A tyrosine on one of the target's strands lay in the middle of this site, between a strand bearing small hydrophobic and charged side chains and a helical face of leucines and glutamates. The target was a bacterial transcriptional regulator, or possibly one domain of it, and the binder was a nanobody.

Target sequence: MDAVLIAKERTSLSEDAFYEIVVWQVPSPVPGSGHRFKYRLALVVRGECVLRYDNERGKGDHRHIGEREEPFAFTTLEALLTAFERDMERMLA

Starting nanobody: QVQLVESGGGLVQAEGSLRLSCLVSGDFFFLYTMGWYRQAPGKQREFVARIPFVNMTNYADSVRGRFTISKDNSKKTLYLQMGSLQPEDTAVYYCRLSSARVYWGQGTQVTVSS

Backbone model:
Amino acid sequence: MDAVLIAKERTSLSEDAFYEIVVWQVPSPVPGSGHRFKYRLALVVRGECVLRYDNERGKGDHRHIGEREEPFAFTTLEALLTAFERDMERMLA
Amino acid sequence: QVQLVESGGGLVQAEGSLRLSCLVSGDFFFLYTMGWYRQAPGKQREFVARIPFVNMTNYADSVRGRFTISKDNSKKTLYLQMGSLQPEDTAVYYCRLSSARVYWGQGTQVTVSS
Repeated sequence: MDAVLIAKERTSLSEDAFYEIVVWQVPSPVPGSGHRFKYRLALVVRGECVLRYDNERGKGDHRHIGEREEPFAFTTLEALLTAFERDMERMLA
Repeated sequence: QVQLVESGGGLVQAEGSLRLSCLVSGDFFFLYTMGWYRQAPGKQREFVARIPFVNMTNYADSVRGRFTISKDNSKKTLYLQMGSLQPEDTAVYYCRLSSARVYWGQGTQVTVSS
């Protein structure tokens, strides 16, 4: 089974802010994660990435809030997107 | 893949209301940016309304205040509530979904008589 791109999208939230999401479903568990979704979710405000969720190779599920990087407990893809949306609301408030 | 099925179109009198539905197949409905477009005879297809995965709706100026886009994740259904309909709203209405690629429904006819 090959990797399948599920979503790739950029959406403007305001003149100064947009988010990008990329989600793949992969045939083997992502290194460092116990599941088969590879993702990058980012909020960009005034040209600066202020919020990111990703599980790139070797790091497992992580989130970056401003300058802080910390592990993120993945459960479902829907829960991931809900968490990202809530963090975006906080960052933009 | 993804399939889109519109329903709810029909003939309605001016100032009347209709609710269009778009049933979406697939596992990732909550993720998609979805919207409605319309095409009147002899005209180009035009944007009506859009809702991304966050609840940030956007409308064409010609329908703002009269139409409401919404979705129900549990039913995998996109809606367009159309009020204060005018003859100029007569068109085939299409559901559009954007994910890794763009999908269109087959359309549902809305006819508004004076």

All structures and mutation effects described here came from computation, and none was measured. Residues are numbered sequentially along each chain, without an antibody numbering scheme. Mutations were always in the binder, and each variant was built on and compared with the working design, the best up to that point.

The first variant was P52->L in CDR2, where the proline had rested against target T11. It was predicted to improve binding and became the working design. Leucine reached the central tyrosine, target Y19, while binder V54 moved from that ring to target T82 and the backbone of binder F53 hydrogen-bonded to target E85. The longer, less constrained residue probably let the loop settle against the helix.

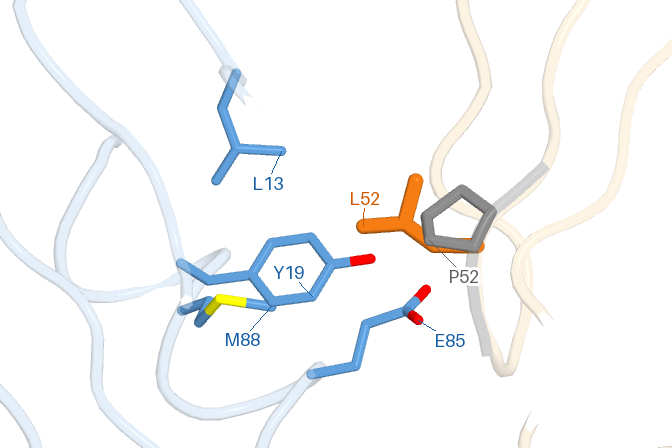
P52->L near target Y19 and E85, with the old side chain gray, the new one orange and target residues blue. In every panel, a dashed line is a polar contact in that particular model; only those that persist from model to model count as bonds in the text.

A100->I, in CDR3, replaced an alanine touching target L5 and A7. Predicted affinity increased, and the mutation was kept. Isoleucine added target I6 to those contacts, presumably covering more of this hydrophobic stretch of strand.

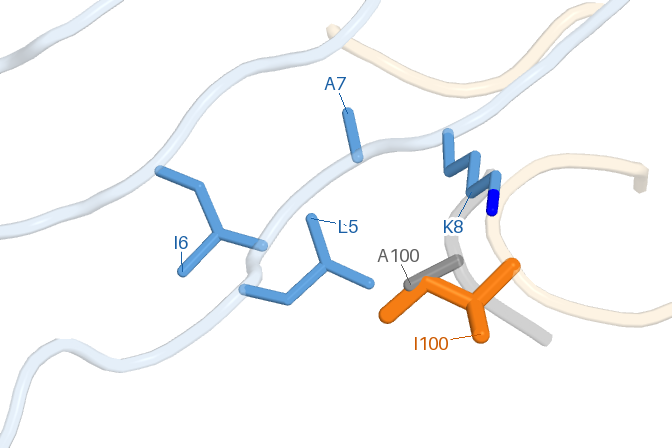
A100->I beside target L5, I6, A7 and K8.

F53->W enlarged a CDR2 ring that sat against target Y19, I21 and L81. The result was a large predicted loss. Tryptophan added target F84 and hydrogen bonds to E9 and Y19, but its backbone bond to E85 disappeared, as did the contacts of binder L52 with Y19 and binder V54 with T82. In this sequence, the larger ring seemed to fit at its neighbors' expense.

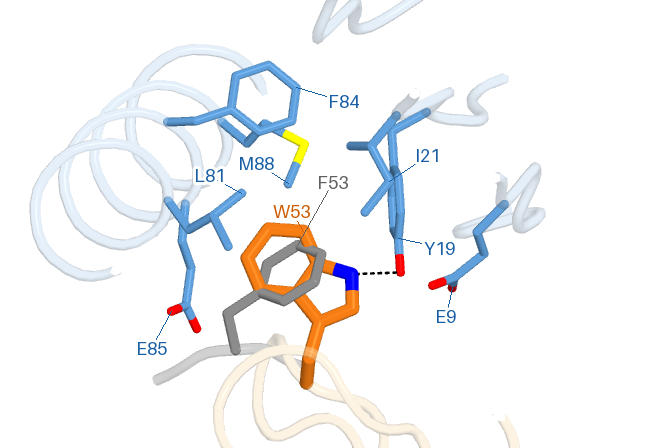
F53->W among target E9, Y19, I21, L81 and F84.

F30->M changed a CDR1 residue lying on target L77, E78 and L81. The prediction hardly moved, and phenylalanine stayed. Methionine touched the same residues, suggesting that no ring was needed here.

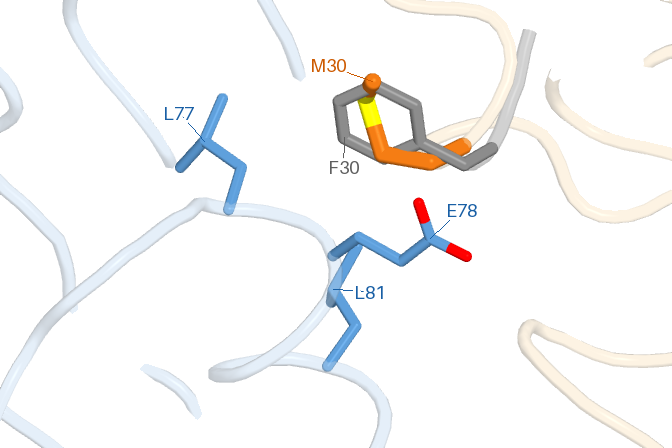
F30->M beside target L77, E78 and L81.

Next came F28->L/R50->Q/F53->Y/S99->N. Binder F28 had touched target I6 and L77, R50 had hydrogen-bonded to the backbone of target S12, F53 had lain against Y19, I21 and L81, and S99 had grazed K8 and E9. The combination came out behind in the prediction and was dropped. Y53 kept the old ring's contacts, and N99 hydrogen-bonded to the backbone of target I6 and K8, but L28 made no lasting contact and Q50 only brushed T11. Those losses might have outweighed the new bonds, though no mutation was isolated.

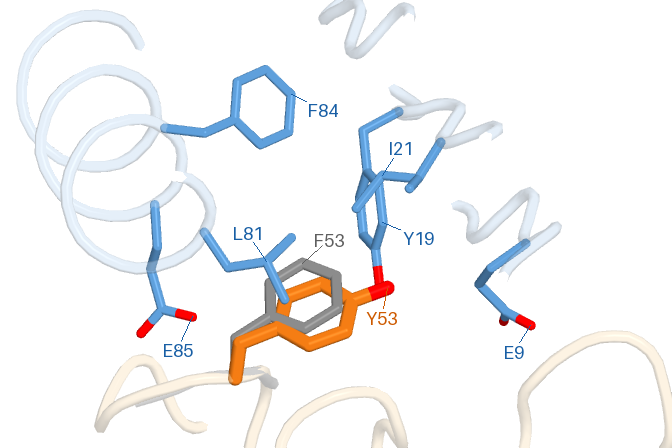
F53->Y among target Y19, I21, L81 and E85.

V54->S substituted a CDR2 valine that touched target T82 and E85 and bonded to E85 through its backbone. Predicted affinity decreased sharply. Serine made only glancing contacts, and the backbone bonds from binder positions 53 and 54 to E85 were lost. The branched hydrophobic side chain had probably held the loop against the helix.

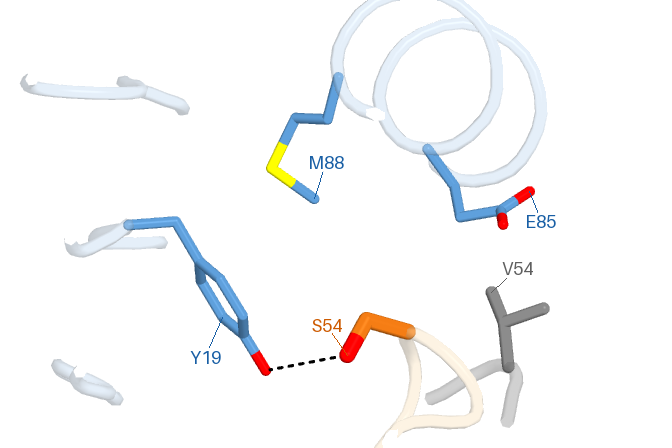
V54->S near target Y19, E85 and M88.

F53->P took away the ring set against target Y19, I21 and L81. Predicted binding was about the same, and the mutation was not adopted. Proline touched only target E9 and L81 and could not donate a backbone hydrogen bond to E85. The contacts did not explain why this cost so little.

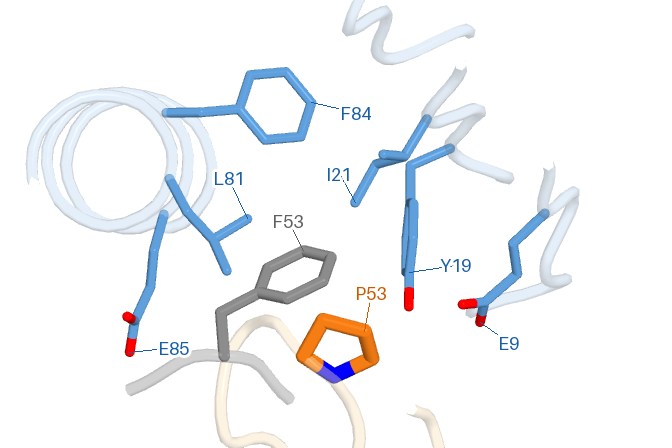
F53->P among target E9, Y19, I21 and L81.

S98->G removed a CDR3 hydroxyl that hydrogen-bonded to target E9. This was computed to be unfavorable. Glycine scarcely reached E9, and binder I100 slid from target L5, I6 and A7 toward K8, so a looser loop may have mattered as well as the missing bond.

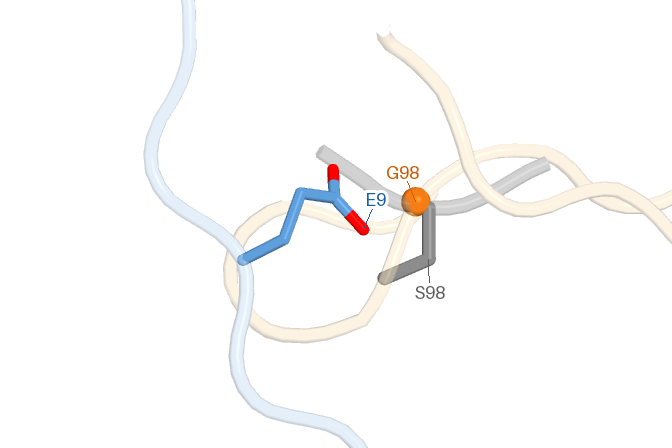
S98->G next to target E9.

L52->F put a ring in place of the leucine on target Y19. It was predicted to impair binding, and leucine remained. Phenylalanine spread over target T11, L13 and Y19, so lost contact was not the explanation; its bulk may have suited the space less well.

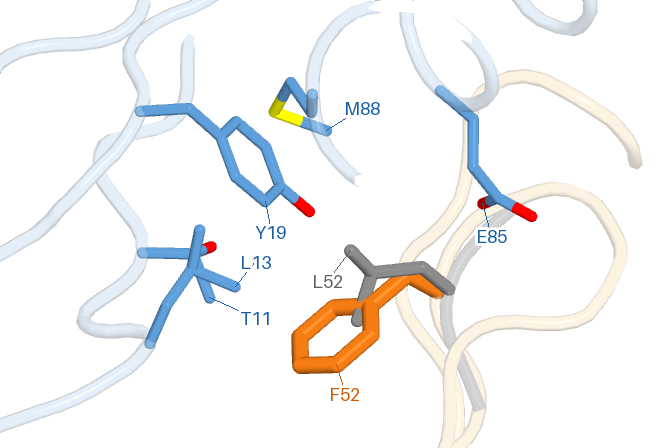
L52->F beside target T11, L13 and Y19.

T33->I altered a CDR1 threonine in faint contact with target E9, T11 and Y19. It made no clear difference to the prediction and was left out. Isoleucine leaned on E9, where a hydrophobic group probably had little to gain.

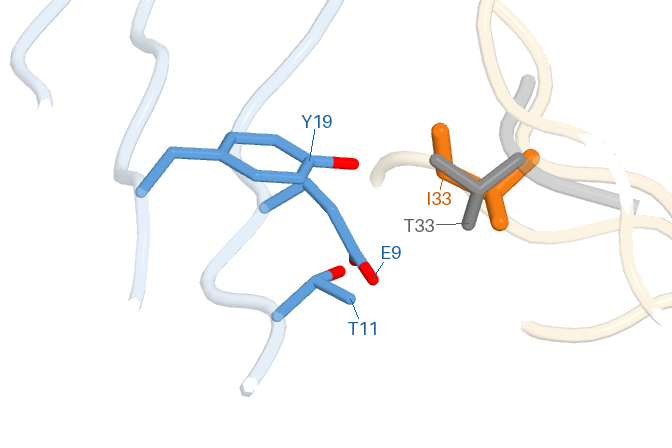
T33->I near target E9, T11 and Y19.

F53->W/N55->T/S98->N/S99->N changed CDR2 and CDR3 together. Binder F53 had touched target Y19, I21 and L81, the backbone of N55 had bonded to E85, S98 had bonded to E9, and S99 had skimmed K8 and E9. The set gave a predicted gain and became the working design. W53 extended to target F84 and E85 and this time kept its backbone bond to E85, as did T55. N98 rested on E9, N99 bonded to the backbone of target I6 and K8, and binder I100 formed a backbone-to-backbone bond with K8. Since tryptophan had fared badly alone and N99 had appeared in a losing set, the benefit seemed to depend on context and could not be credited to one mutation.

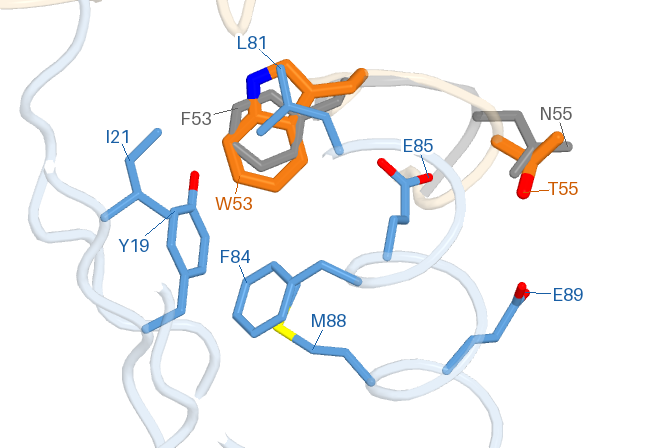
F53->W/N55->T with target Y19, I21, L81, F84 and E85.

I100->S shortened the side chain that ran along target L5 through K8. The outcome was a predicted loss. Serine touched only L5 and A7, and the backbone pairing with K8 passed to binder N99. As with the original alanine, a small residue apparently covered too little of the strand.

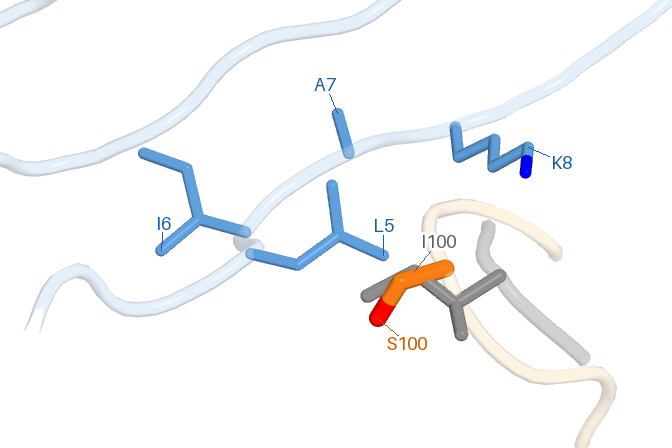
I100->S beside target L5, I6, A7 and K8.

F30->K introduced a charge where the ring met target L77, E78 and L81. Predicted affinity was essentially unchanged, and the working design stood. Lysine contacted only E78, and binder framework residue N73 lost its hydrogen bond to that glutamate. Charge attraction might have offset the losses, or the position simply contributed little.

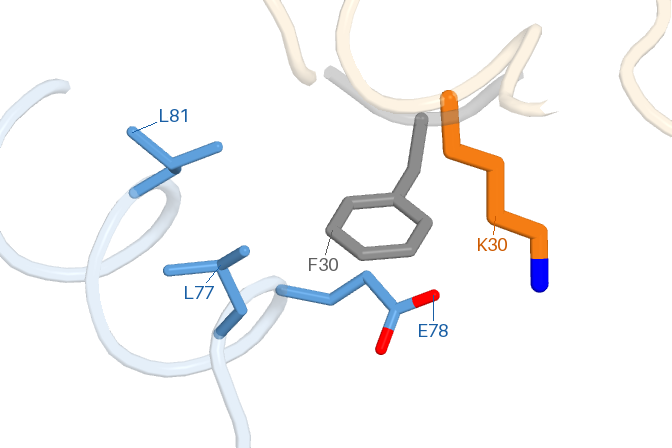
F30->K near target L77, E78 and L81.

In F30->H/W53->L/V54->S/N98->Y, the outgoing residues had covered target L77, E78 and L81 (F30), the patch around Y19 and F84 (W53), T82 and E85 (V54), and E9 (N98). This variant came out far behind in the prediction. H30 and L53 both let go of L81, and L53 also left I21 and F84. New hydrogen bonds from S54 to target E85 and from Y98 to the backbone of target R10 apparently could not replace that hydrophobic contact. V54->S had been costly alone, but its share here was unknown.

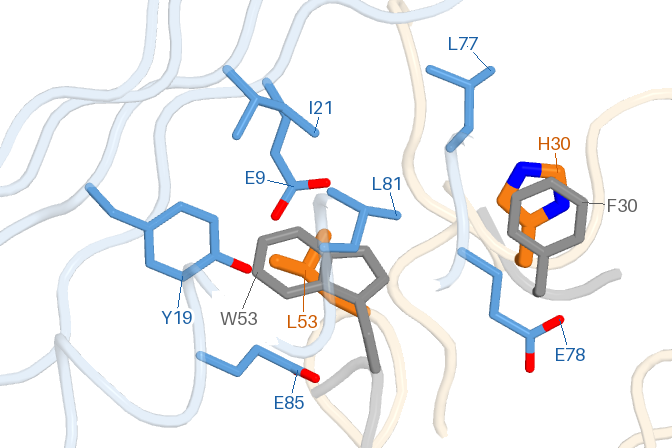
W53->L/F30->H with target Y19, I21, L77, E78, L81 and E85.

L52->G/W53->I/N99->D/I100->K replaced the CDR2 residues on target Y19 and its hydrophobic neighbors, and the CDR3 residues along target L5 through K8. It was computed to be strongly unfavorable. The nanobody shifted its pose: I53 touched target E9, I21 and L81, while G52, D99 and K100 made only slight contact. Weakening both loops at once was the likely cause, with the individual effects unresolved.

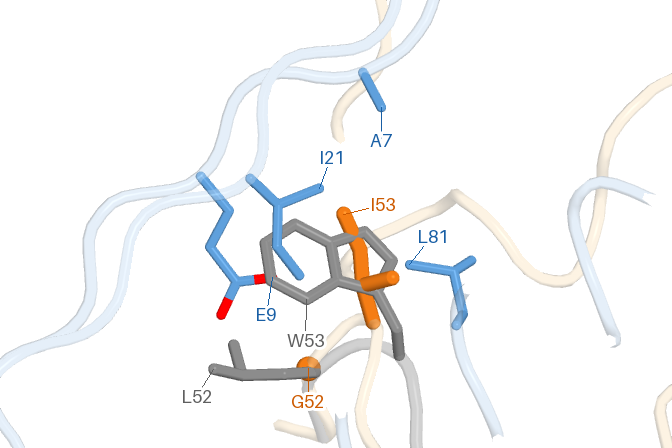
W53->I/L52->G near target A7, E9, I21 and L81.

F30->L again replaced the ring on target L77, E78 and L81. The prediction was level with the working design, which was retained. Leucine preserved those contacts, consistent with a tolerant position.

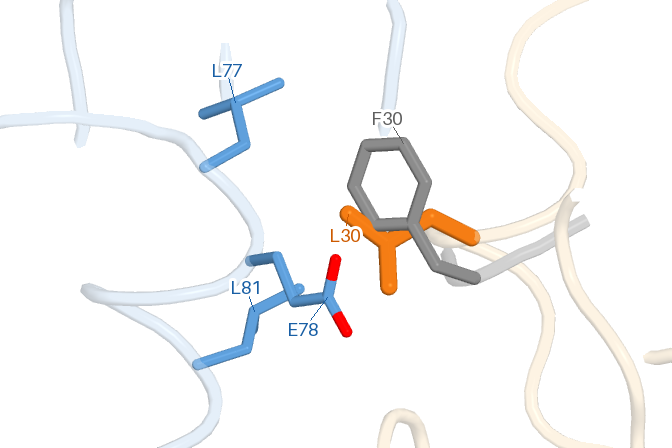
F30->L beside target L77, E78 and L81.

T55->R changed a CDR2 residue whose backbone bonded to target E85. There was neither a clear predicted gain nor a loss, so threonine stayed. Arginine kept that bond and added a salt bridge to target E89, perhaps too exposed to solvent to contribute much.

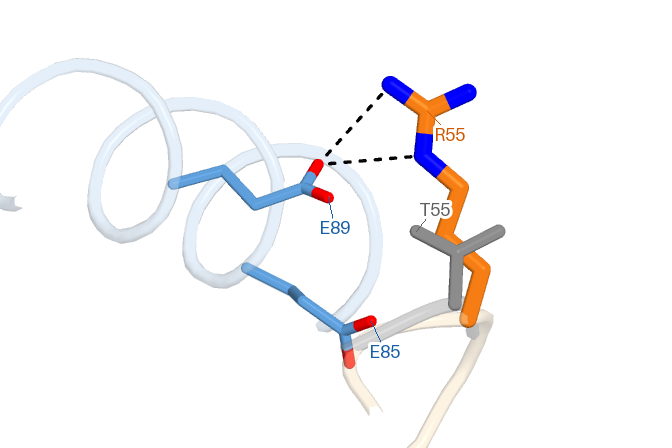
T55->R near target E85 and E89.

The best design overall carried P52->L/F53->W/N55->T/S98->N/S99->N/A100->I. It came out far ahead of the starting nanobody in the prediction, and its interface was modelled with confidence.

Final nanobody: QVQLVESGGGLVQAEGSLRLSCLVSGDFFFLYTMGWYRQAPGKQREFVARILWVTMTNYADSVRGRFTISKDNSKKTLYLQMGSLQPEDTAVYYCRLNNIRVYWGQGTQVTVSS

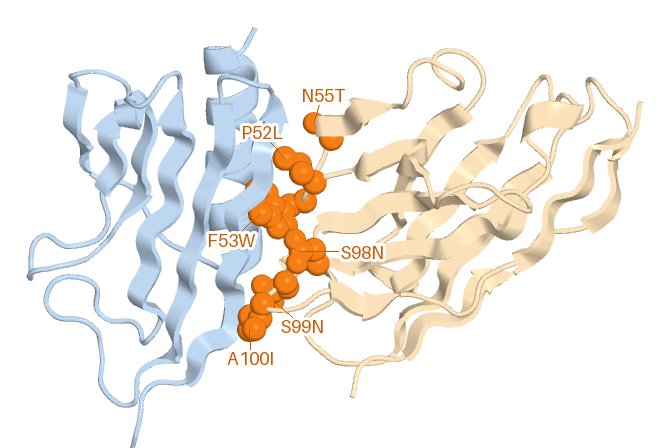
The final complex, with the target pale blue, the binder pale orange and side chains that differ from the start as orange spheres.

The predictions favored a binder that held both the helix and the strand. In CDR2, that meant a medium aliphatic residue such as leucine at 52 against target Y19, valine at 54 against T82, and the backbone of positions 53 to 56 hydrogen-bonded to target E85. Tryptophan at 53 filled the patch of target Y19, I21, L81 and F84, but was favored only with accompanying mutations, and the tolerance of proline showed that a ring was not essential. In CDR3, the best design had isoleucine at 100 along target L5 through K8, asparagine at 99 bonding to that strand's backbone, and a small polar side chain at 98 against target E9.

The predictions argued against serine at binder positions 54 or 100, glycine at 98, phenylalanine at 52, and trimming several hydrophobic contacts together. Position 30 accepted varied side chains, while isoleucine at 33 and a salt bridge from 55 brought no computed benefit. Extra contacts were a poor guide when they displaced the loops from target E85 or from the strand.